# Fitting a nanobody to a Burkholderia NTF2 family protein

One arginine stands out at this site, meeting both a tyrosine and a tryptophan from the starting nanobody's framework. It lies on a strand of the target, a nuclear transport factor 2 (NTF2) family protein from Burkholderia cenocepacia. Every structure and binding outcome here is computed, with no measured affinity behind it.

Target: MDVGVMDKIEIHELCARSYLSVDHGDAWGFARKFTEDGVFIFQQKEYAGPEEICKFLEKYVVYERGYDDRHLITNHIVEPHLVGARSRFHVAKVNSSGDYTNIMVASAECLIRKNHDGWYFVRFKLI

Starting nanobody: EVQLVESGGGLVQAGGSLRLSCVASGITVSTSHLAWYRQPPGNERDWVATINPDRKIYADSVKGRFTVSRDNAKNTLYLQMNSLEPEDTATYYCWDIRNNIWGQGTLVTVSS

Modelled complex:
Amino acid sequence: MDVGVMDKIEIHELCARSYLSVDHGDAWGFARKFTEDGVFIFQQKEYAGPEEICKFLEKYVVYERGYDDRHLITNHIVEPHLVGARSRFHVAKVNSSGDYTNIMVASAECLIRKNHDGWYFVRFKLI
Amino acid sequence: EVQLVESGGGLVQAGGSLRLSCVASGITVSTSHLAWYRQPPGNERDWVATINPDRKIYADSVKGRFTVSRDNAKNTLYLQMNSLEPEDTATYYCWDIRNNIWGQGTLVTVSS
């Protein structure tokens, strides 16, 4: 399957907007970017469908991280995949208040399907 | 090791019906997130339907004609295809979303 320049731009935007939603405490903004059958995999646990993903993120964002954290996407490669596209990147989570003593890095692998109105995550794994 | 083996493909006339099977090992079908995809000749692989513990979800092009189901005793996923059209001609694959494992595919040819 070919993934053109415009598709890569759209997918980079998708991932960026998804983490901006998390940073702003908008769990649904992240979760709604998944297909109905989409799966989010974090710390060997899976959350299936936008509702379960949203519930997890509401708990994760509010309880664990606070509103001032920022997620930075880097080393972002988009390539063709059987379901549409595969996106791989690093995510660095840093404190937004100017204190940079806590930096956590994870690797992400996303499988993304194109529907009639855009690209949606069908599988999102954080390592 | 997760393995998925599709079967049941063949030649069928337009308007006909066919049931595909996907036998799973290494996973439990009743608790898995499993999808059917199809690849028409010379084209890309398209999503058809997904089954998980909570729901069954269908692509618009197959709604009302195709039904996904499972038999937990046989650890098998099914795709019942009714009112088949020539546009349904494709190799059909089952996919384990969580583990990202595909079956080998089974060919369905719908003749006019």

Numbering runs sequentially along each chain rather than following an antibody scheme. That arginine is target R113, and its partners are binder Y37 and W47. Each step makes swaps in the binder, mostly in its CDR loops, and is compared with the working design, the best so far.

## Step 1: H33->W/I57->K/I97->G

Problem: Binder H33 (CDR1) touches target V39 and hydrogen-bonds to target E46. Binder I57 (CDR2) rests on target E36 and D37, while I97 (CDR3) meets target V39 and bonds through its backbone to target R123. Would these swaps give a firmer predicted hold?

Solution: No, a far weaker one. No reliable placement emerges, so new contacts cannot be read. Added bulk, charge and flexibility are all possible causes.

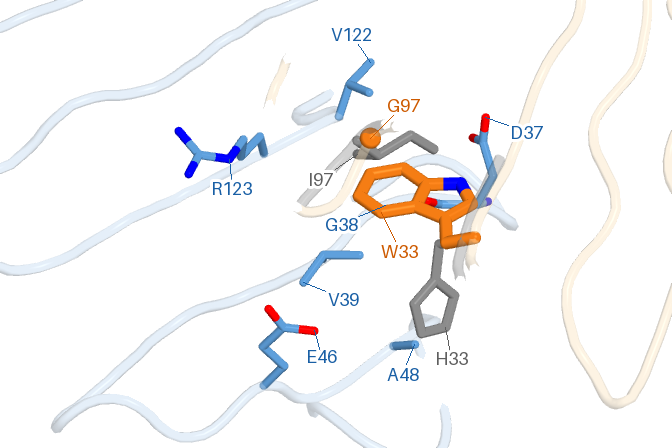
H33->W and I97->G near target V39, E46 and R123, with old side chains gray, new ones orange and target residues blue. Only one of the repeated predictions is pictured each time, with dashes for its possible hydrogen bonds; the text follows the consensus of the predictions, so the two can differ.

## Step 2: H33->Y/N100->I

Problem: Binder H33 contacts target V39 and E46, and N100 (CDR3) grazes target H81, L111 and R123. Are these swaps predicted to enhance affinity, reduce it or leave it alone?

Solution: They reduce predicted affinity greatly, and the binder finds no settled position. Tyrosine may be too large, or isoleucine ill suited to partly polar surroundings.

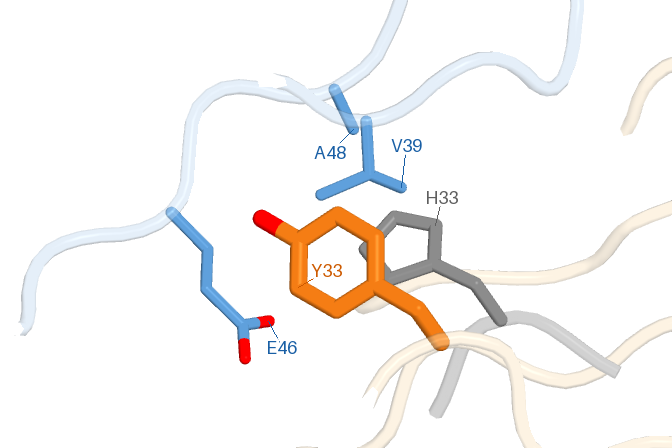
H33->Y beside target V39, E46 and A48.

## Step 3: N52->F/I97->A

Problem: Binder N52 (CDR2) has no steady partner, while I97 touches target V39 and R123. What happens to predicted binding?

Solution: It weakens. Binder F52 settles against target D37 and A48, and R55 gains a hydrogen bond to the target's A48 backbone. Binder A97 keeps the backbone bond to target R123 but loses V39, a loss the new contacts may not repay.

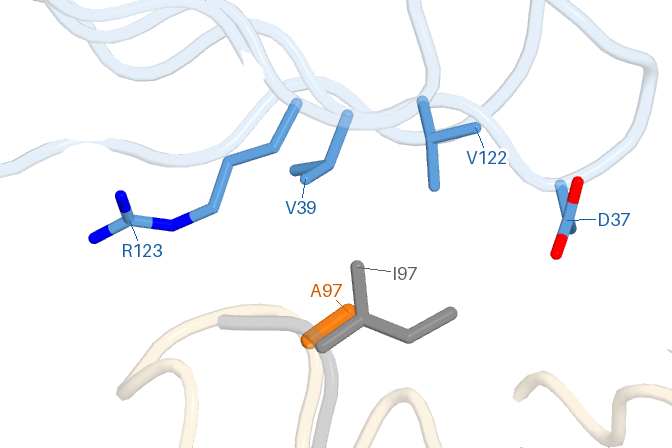
I97->A with target D37, V39, V122 and R123.

## Step 4: I97->A/N100->D

Problem: Binder I97 again contacts target V39 and R123, and N100 only brushes target H81, L111 and R123. Characterise the predicted outcome.

Solution: Predicted binding improves, and both swaps enter the working design. Binder A97 retains the backbone bond, while D100 hydrogen-bonds to target H81 and lies against L111. An acid plausibly suits this spot, with target R86 nearby. Comparison with step 3 points toward D100, though it is never tested alone.

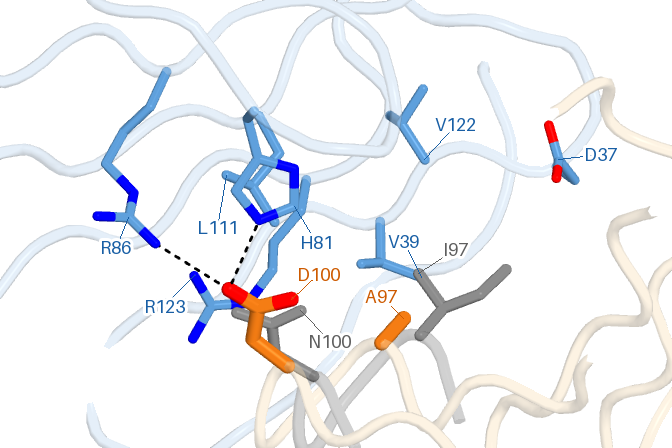
N100->D and I97->A among target V39, H81, R86, L111 and R123.

## Step 5: H33->P/R55->K/I57->G

Problem: Binder H33 now just grazes target V39, E46 and A48. Binder R55 (CDR2) forms a salt bridge with target E36, and I57 covers target E36 and D37. What do the swaps do to the modelled interaction?

Solution: They loosen it greatly, leaving no dependable modelled complex. Lysine keeps the charge, but glycine removes a contacting side chain and proline constrains the backbone. Their effects cannot be separated.

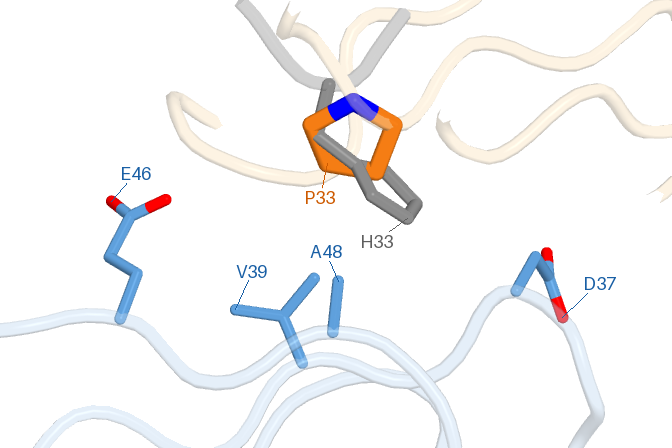
H33->P near target D37, V39, E46 and A48.

## Step 6: H33->R/A97->D/D100->W

Problem: Binder H33 makes light contact, A97 bonds through its backbone to target R123, and D100 engages target H81 and L111. Is this version predicted to bind better than the working design?

Solution: No, it is predicted to be far poorer, with no convincing placement. Tryptophan cannot reproduce aspartate's charge or compact shape, though the two new charges could also be responsible.

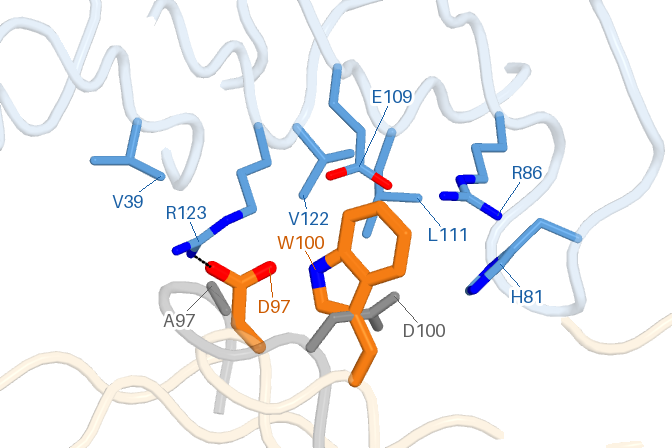
D100->W and A97->D with target V39, H81, R86, L111 and R123.

## Step 7: R98->F/D100->Y

Problem: Binder R98 (CDR3) forms a salt bridge with target E46 and a backbone bond to target R123. Binder D100 bonds to target H81. Would two aromatics hold more firmly in the model?

Solution: No, far less firmly, and the predicted position is unreliable. Both swaps put large rings where charged groups had polar partners, which may explain the loss.

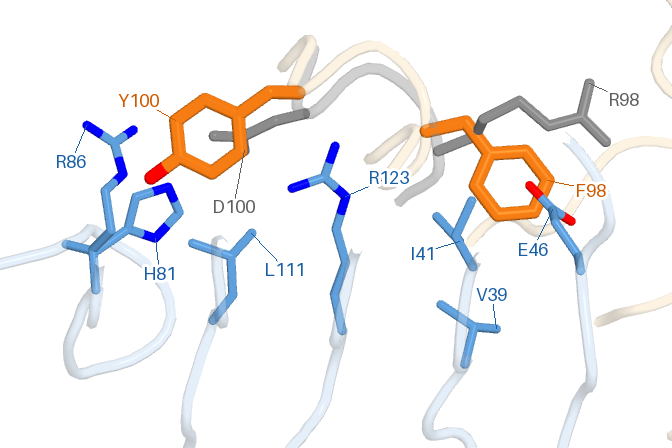
D100->Y and R98->F overlaid on the working design's pose, near target E46, H81, R86 and R123.

## Step 8: A97->V/D100->G

Problem: Binder A97 contacts target R123, and D100 contacts target H81 and L111. Classify the predicted effect on affinity.

Solution: Predicted affinity drops sharply, and no clear arrangement emerges. The larger isoleucine fits at binder position 97 in the starting design, so suspicion falls more on losing the aspartate than on valine's size.

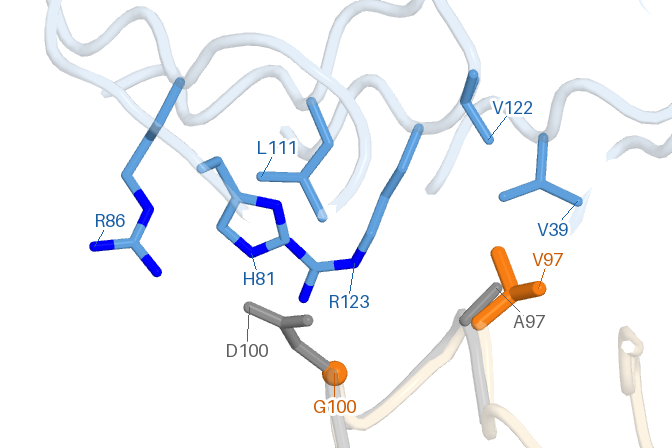
A97->V and D100->G overlaid on the working design's pose, near target V39, H81, L111 and R123.

## Step 9: A97->P/R98->K

Problem: Binder A97 and R98 both make backbone bonds to target R123, and R98 pairs with target E46. What follows for predicted binding?

Solution: It becomes weaker. Both backbone bonds survive, and binder K98 touches target I41 and E46 without forming the salt bridge. Lysine's shorter reach or proline's rigidity may be the cost.

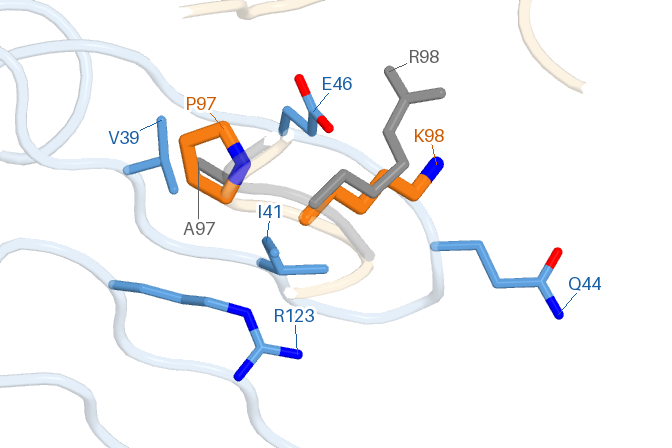
R98->K and A97->P beside target V39, I41, E46 and R123.

## Step 10: N52->D/A97->G/D100->T

Problem: Binder N52 skims target A48, A97 bonds to target R123, and D100 meets target H81 and L111. Describe the predicted outcome.

Solution: Predicted binding is severely impaired, with no trustworthy placement. The swaps remove the acid at binder position 100, make CDR3 more flexible and add negative charge near target D37. Any of these could matter.

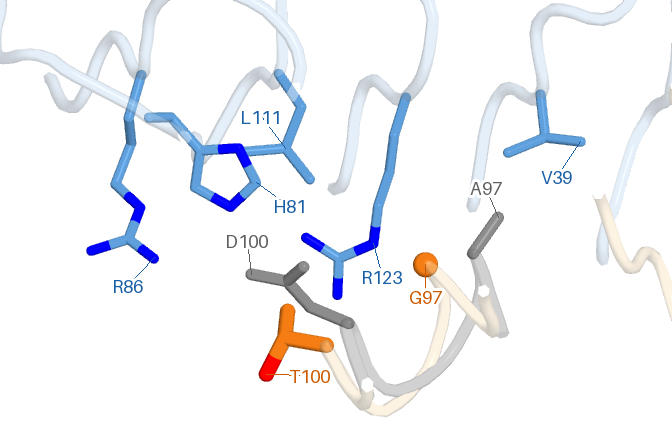
D100->T and A97->G overlaid on the working design's pose, near target V39, H81, R86 and R123.

## Step 11: H33->P/T50->F

Problem: Binder H33 lightly touches target V39, E46 and A48, while T50 (CDR2) hydrogen-bonds to target D37. How does the modelled interaction respond?

Solution: It loosens. Binder P33 contacts target E46, and F50 lies against target D37 and V39. Phenylalanine has no hydroxyl to offer the aspartate, a plausible penalty. Proline at 33 can evidently be accommodated, so it probably does not explain step 5 alone.

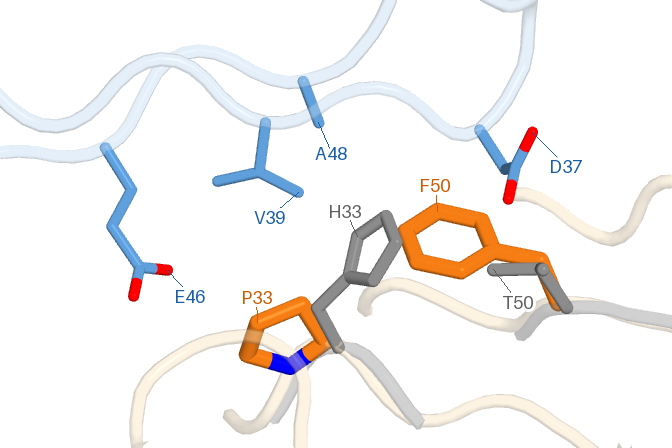
H33->P and T50->F with target D37, V39, E46 and A48.

## Step 12: N52->F/D54->E/R98->E

Problem: Binder N52 skims target A48, D54 (CDR2) has no steady partner, and R98 engages target E46 and R123. Is this the better predicted binder?

Solution: Yes, and all three swaps carry forward. Binder F52 spreads across target D37, V39 and A48, while E54 makes no lasting contact. Binder E98 touches target R123 but sits near the like-charged E46. The binder's A97 bond to target R123 and D100 contact with target L111 disappear. The ring's packing probably outweighs these costs; unlike in step 3, it reaches target V39.

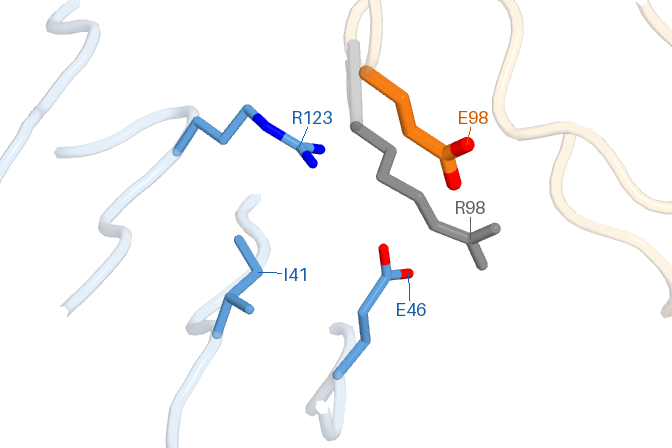
R98->E beside target I41, E46 and R123.

## Step 13: I57->V/E98->R

Problem: Binder I57 rests on target E36 and D37, and E98 touches target R123 close to the acidic E46. Would these swaps firm up the predicted hold?

Solution: Yes, and both join the working design. Binder R98 restores the salt bridge with target E46, V57 keeps isoleucine's contacts, and R55 gains a bond to the target's E36 backbone. Trading repulsion for attraction is the likeliest reason, though valine may contribute.

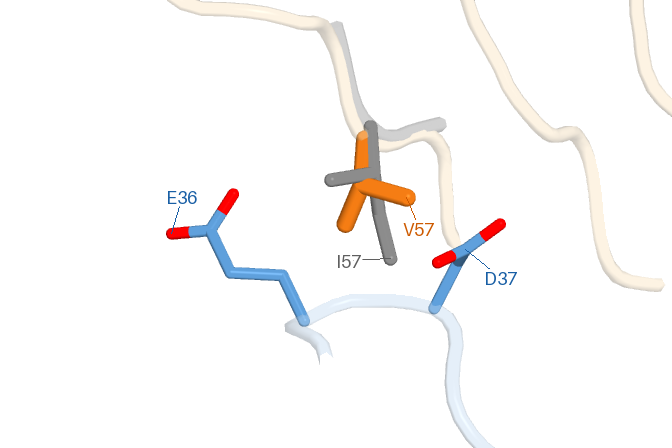
I57->V against target E36 and D37.

## Step 14: F52->R/V57->K

Problem: Binder F52 covers target D37, V39 and A48, and V57 meets target E36 and D37. Categorise the predicted change in affinity.

Solution: Predicted affinity falls steeply, and the binder shifts. Its R52 touches target A48 and forms a salt bridge with the target's own E52, while K57 hardly reaches target E36. CDR3 gains hydrogen bonds, but binder Y37 loses its packing on target R113, and W47 and R55 lose bonds to target D37 and E36. Close fit seems to matter more here than opposite charge.

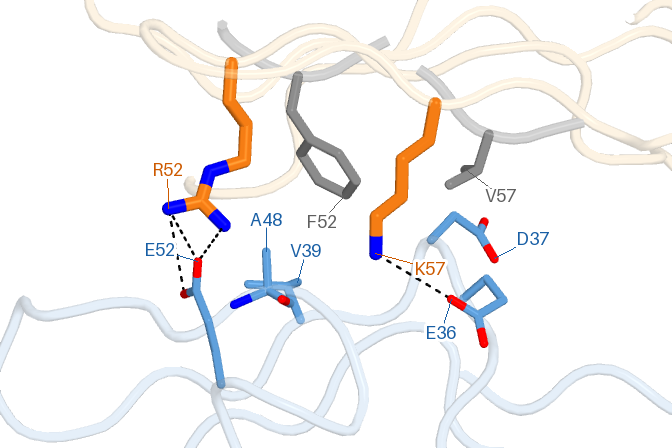
F52->R and V57->K with target E36, D37, V39, A48 and E52.

## Step 15: T50->D/A97->P

Problem: Binder T50 hydrogen-bonds to target D37, and A97 now only brushes target R123. What is the consequence for predicted binding?

Solution: It weakens. Binder D50 puts a negative charge beside target D37, P97 remains marginal, and R98 loses its packing on target E46. Replacing a hydrogen bond with repulsion is the likely cause, although proline also features in the decline at step 9.

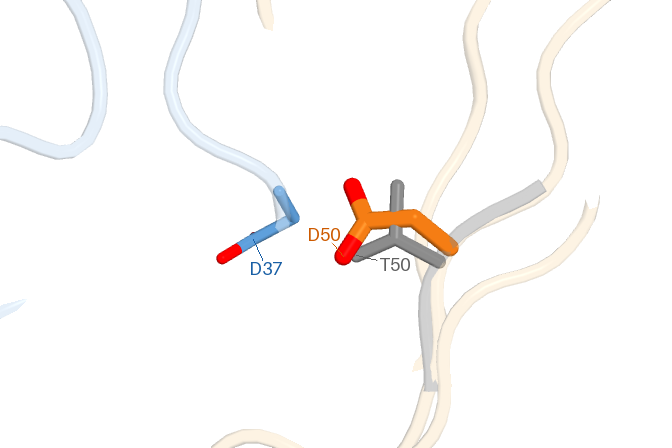
T50->D next to target D37.

## Step 16: T31->S/F52->N

Problem: Binder T31 (CDR1) has no steady partner, while F52 lies over target D37, V39 and A48. Characterise the predicted result.

Solution: Predicted binding is greatly impaired. Binder S31 stays free, and N52 only grazes target A48. CDR3 regains backbone bonds to target R123, but binder Y37 loses its packing on target R113 and R55 its bond to target E36. Since position 31 makes no lasting contact, the missing ring is probably responsible.

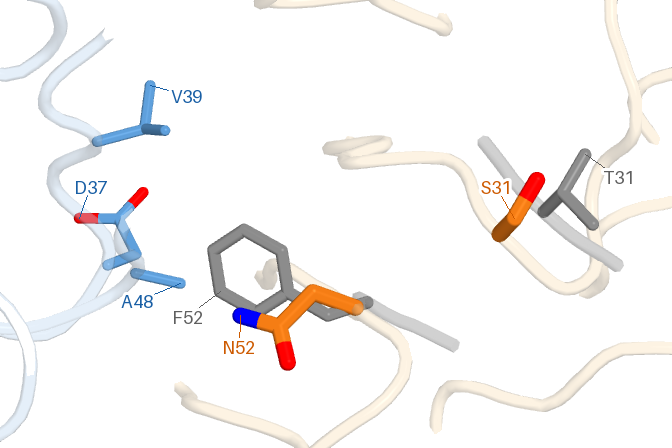
F52->N and T31->S with target D37, V39 and A48.

## Step 17: R55->Q/W95->F

Problem: Binder R55 bonds to the backbone of target E36 and A48, and W95 (CDR3) spans target V83, L111 and V122. What happens to the modelled interaction?

Solution: It loosens greatly. Binder Q55 has no steady contact, F95 reaches only target V83, and F52 slips off target V39. New bonds from binder H33 to target E46 and from R98 to target R123 do not compensate. Both replacements appear too small to bridge their former partners.

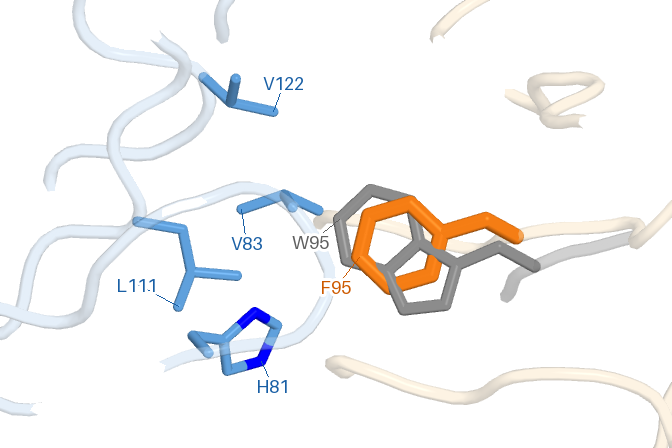
W95->F among target H81, V83, L111 and V122.

## The resulting design

The overall best comes from step 13 and differs from the start by N52->F/D54->E/I57->V/I97->A/N100->D. It is predicted to bind far better than the starting nanobody, with a confidently modelled interface.

Final nanobody: EVQLVESGGGLVQAGGSLRLSCVASGITVSTSHLAWYRQPPGNERDWVATIFPERKVYADSVKGRFTVSRDNAKNTLYLQMNSLEPEDTATYYCWDARNDIWGQGTLVTVSS

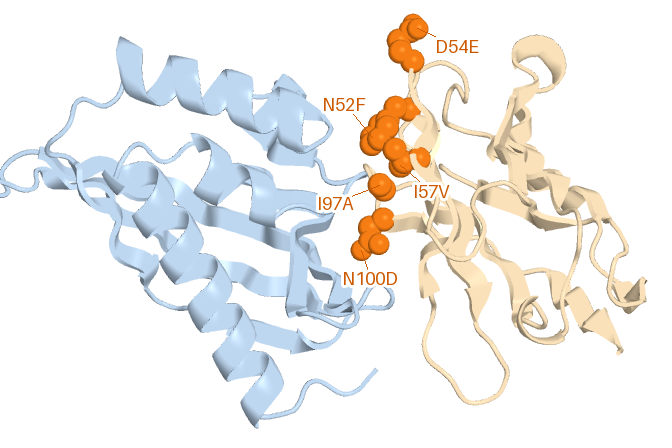
The final complex, with the target pale blue, the binder pale orange and side chains that differ from the start as orange spheres.

## What this target wants

The predictions favor large hydrophobic side chains on two patches: binder W95 over target V83, L111 and V122, and F52 over target D37, V39 and A48. The framework, untested by these swaps, adds binder Y37 and W47 against target R113, with R45 and W102 on target L82.

Polar partners complete the predicted fit. Binder T50 offers a hydroxyl to target D37, R55 reaches the target backbone at E36 and A48, and R98 pairs with target E46. Binder D100 bonds to target H81 and, in the final model, forms a salt bridge with target R86. The favored design also keeps histidine at binder position 33, a small aliphatic residue at 57 and alanine at 97.

Because the swaps come in groups, the cautions are inferences. The predictions disfavor larger residues at binder position 33, an acid or ring at 50, losing the ring at 52, lysine or glycine at 57, shrinking 55 and 95, and replacing D100. Extra backbone bonds to target R123 appear to be a poor trade for the hydrophobic packing.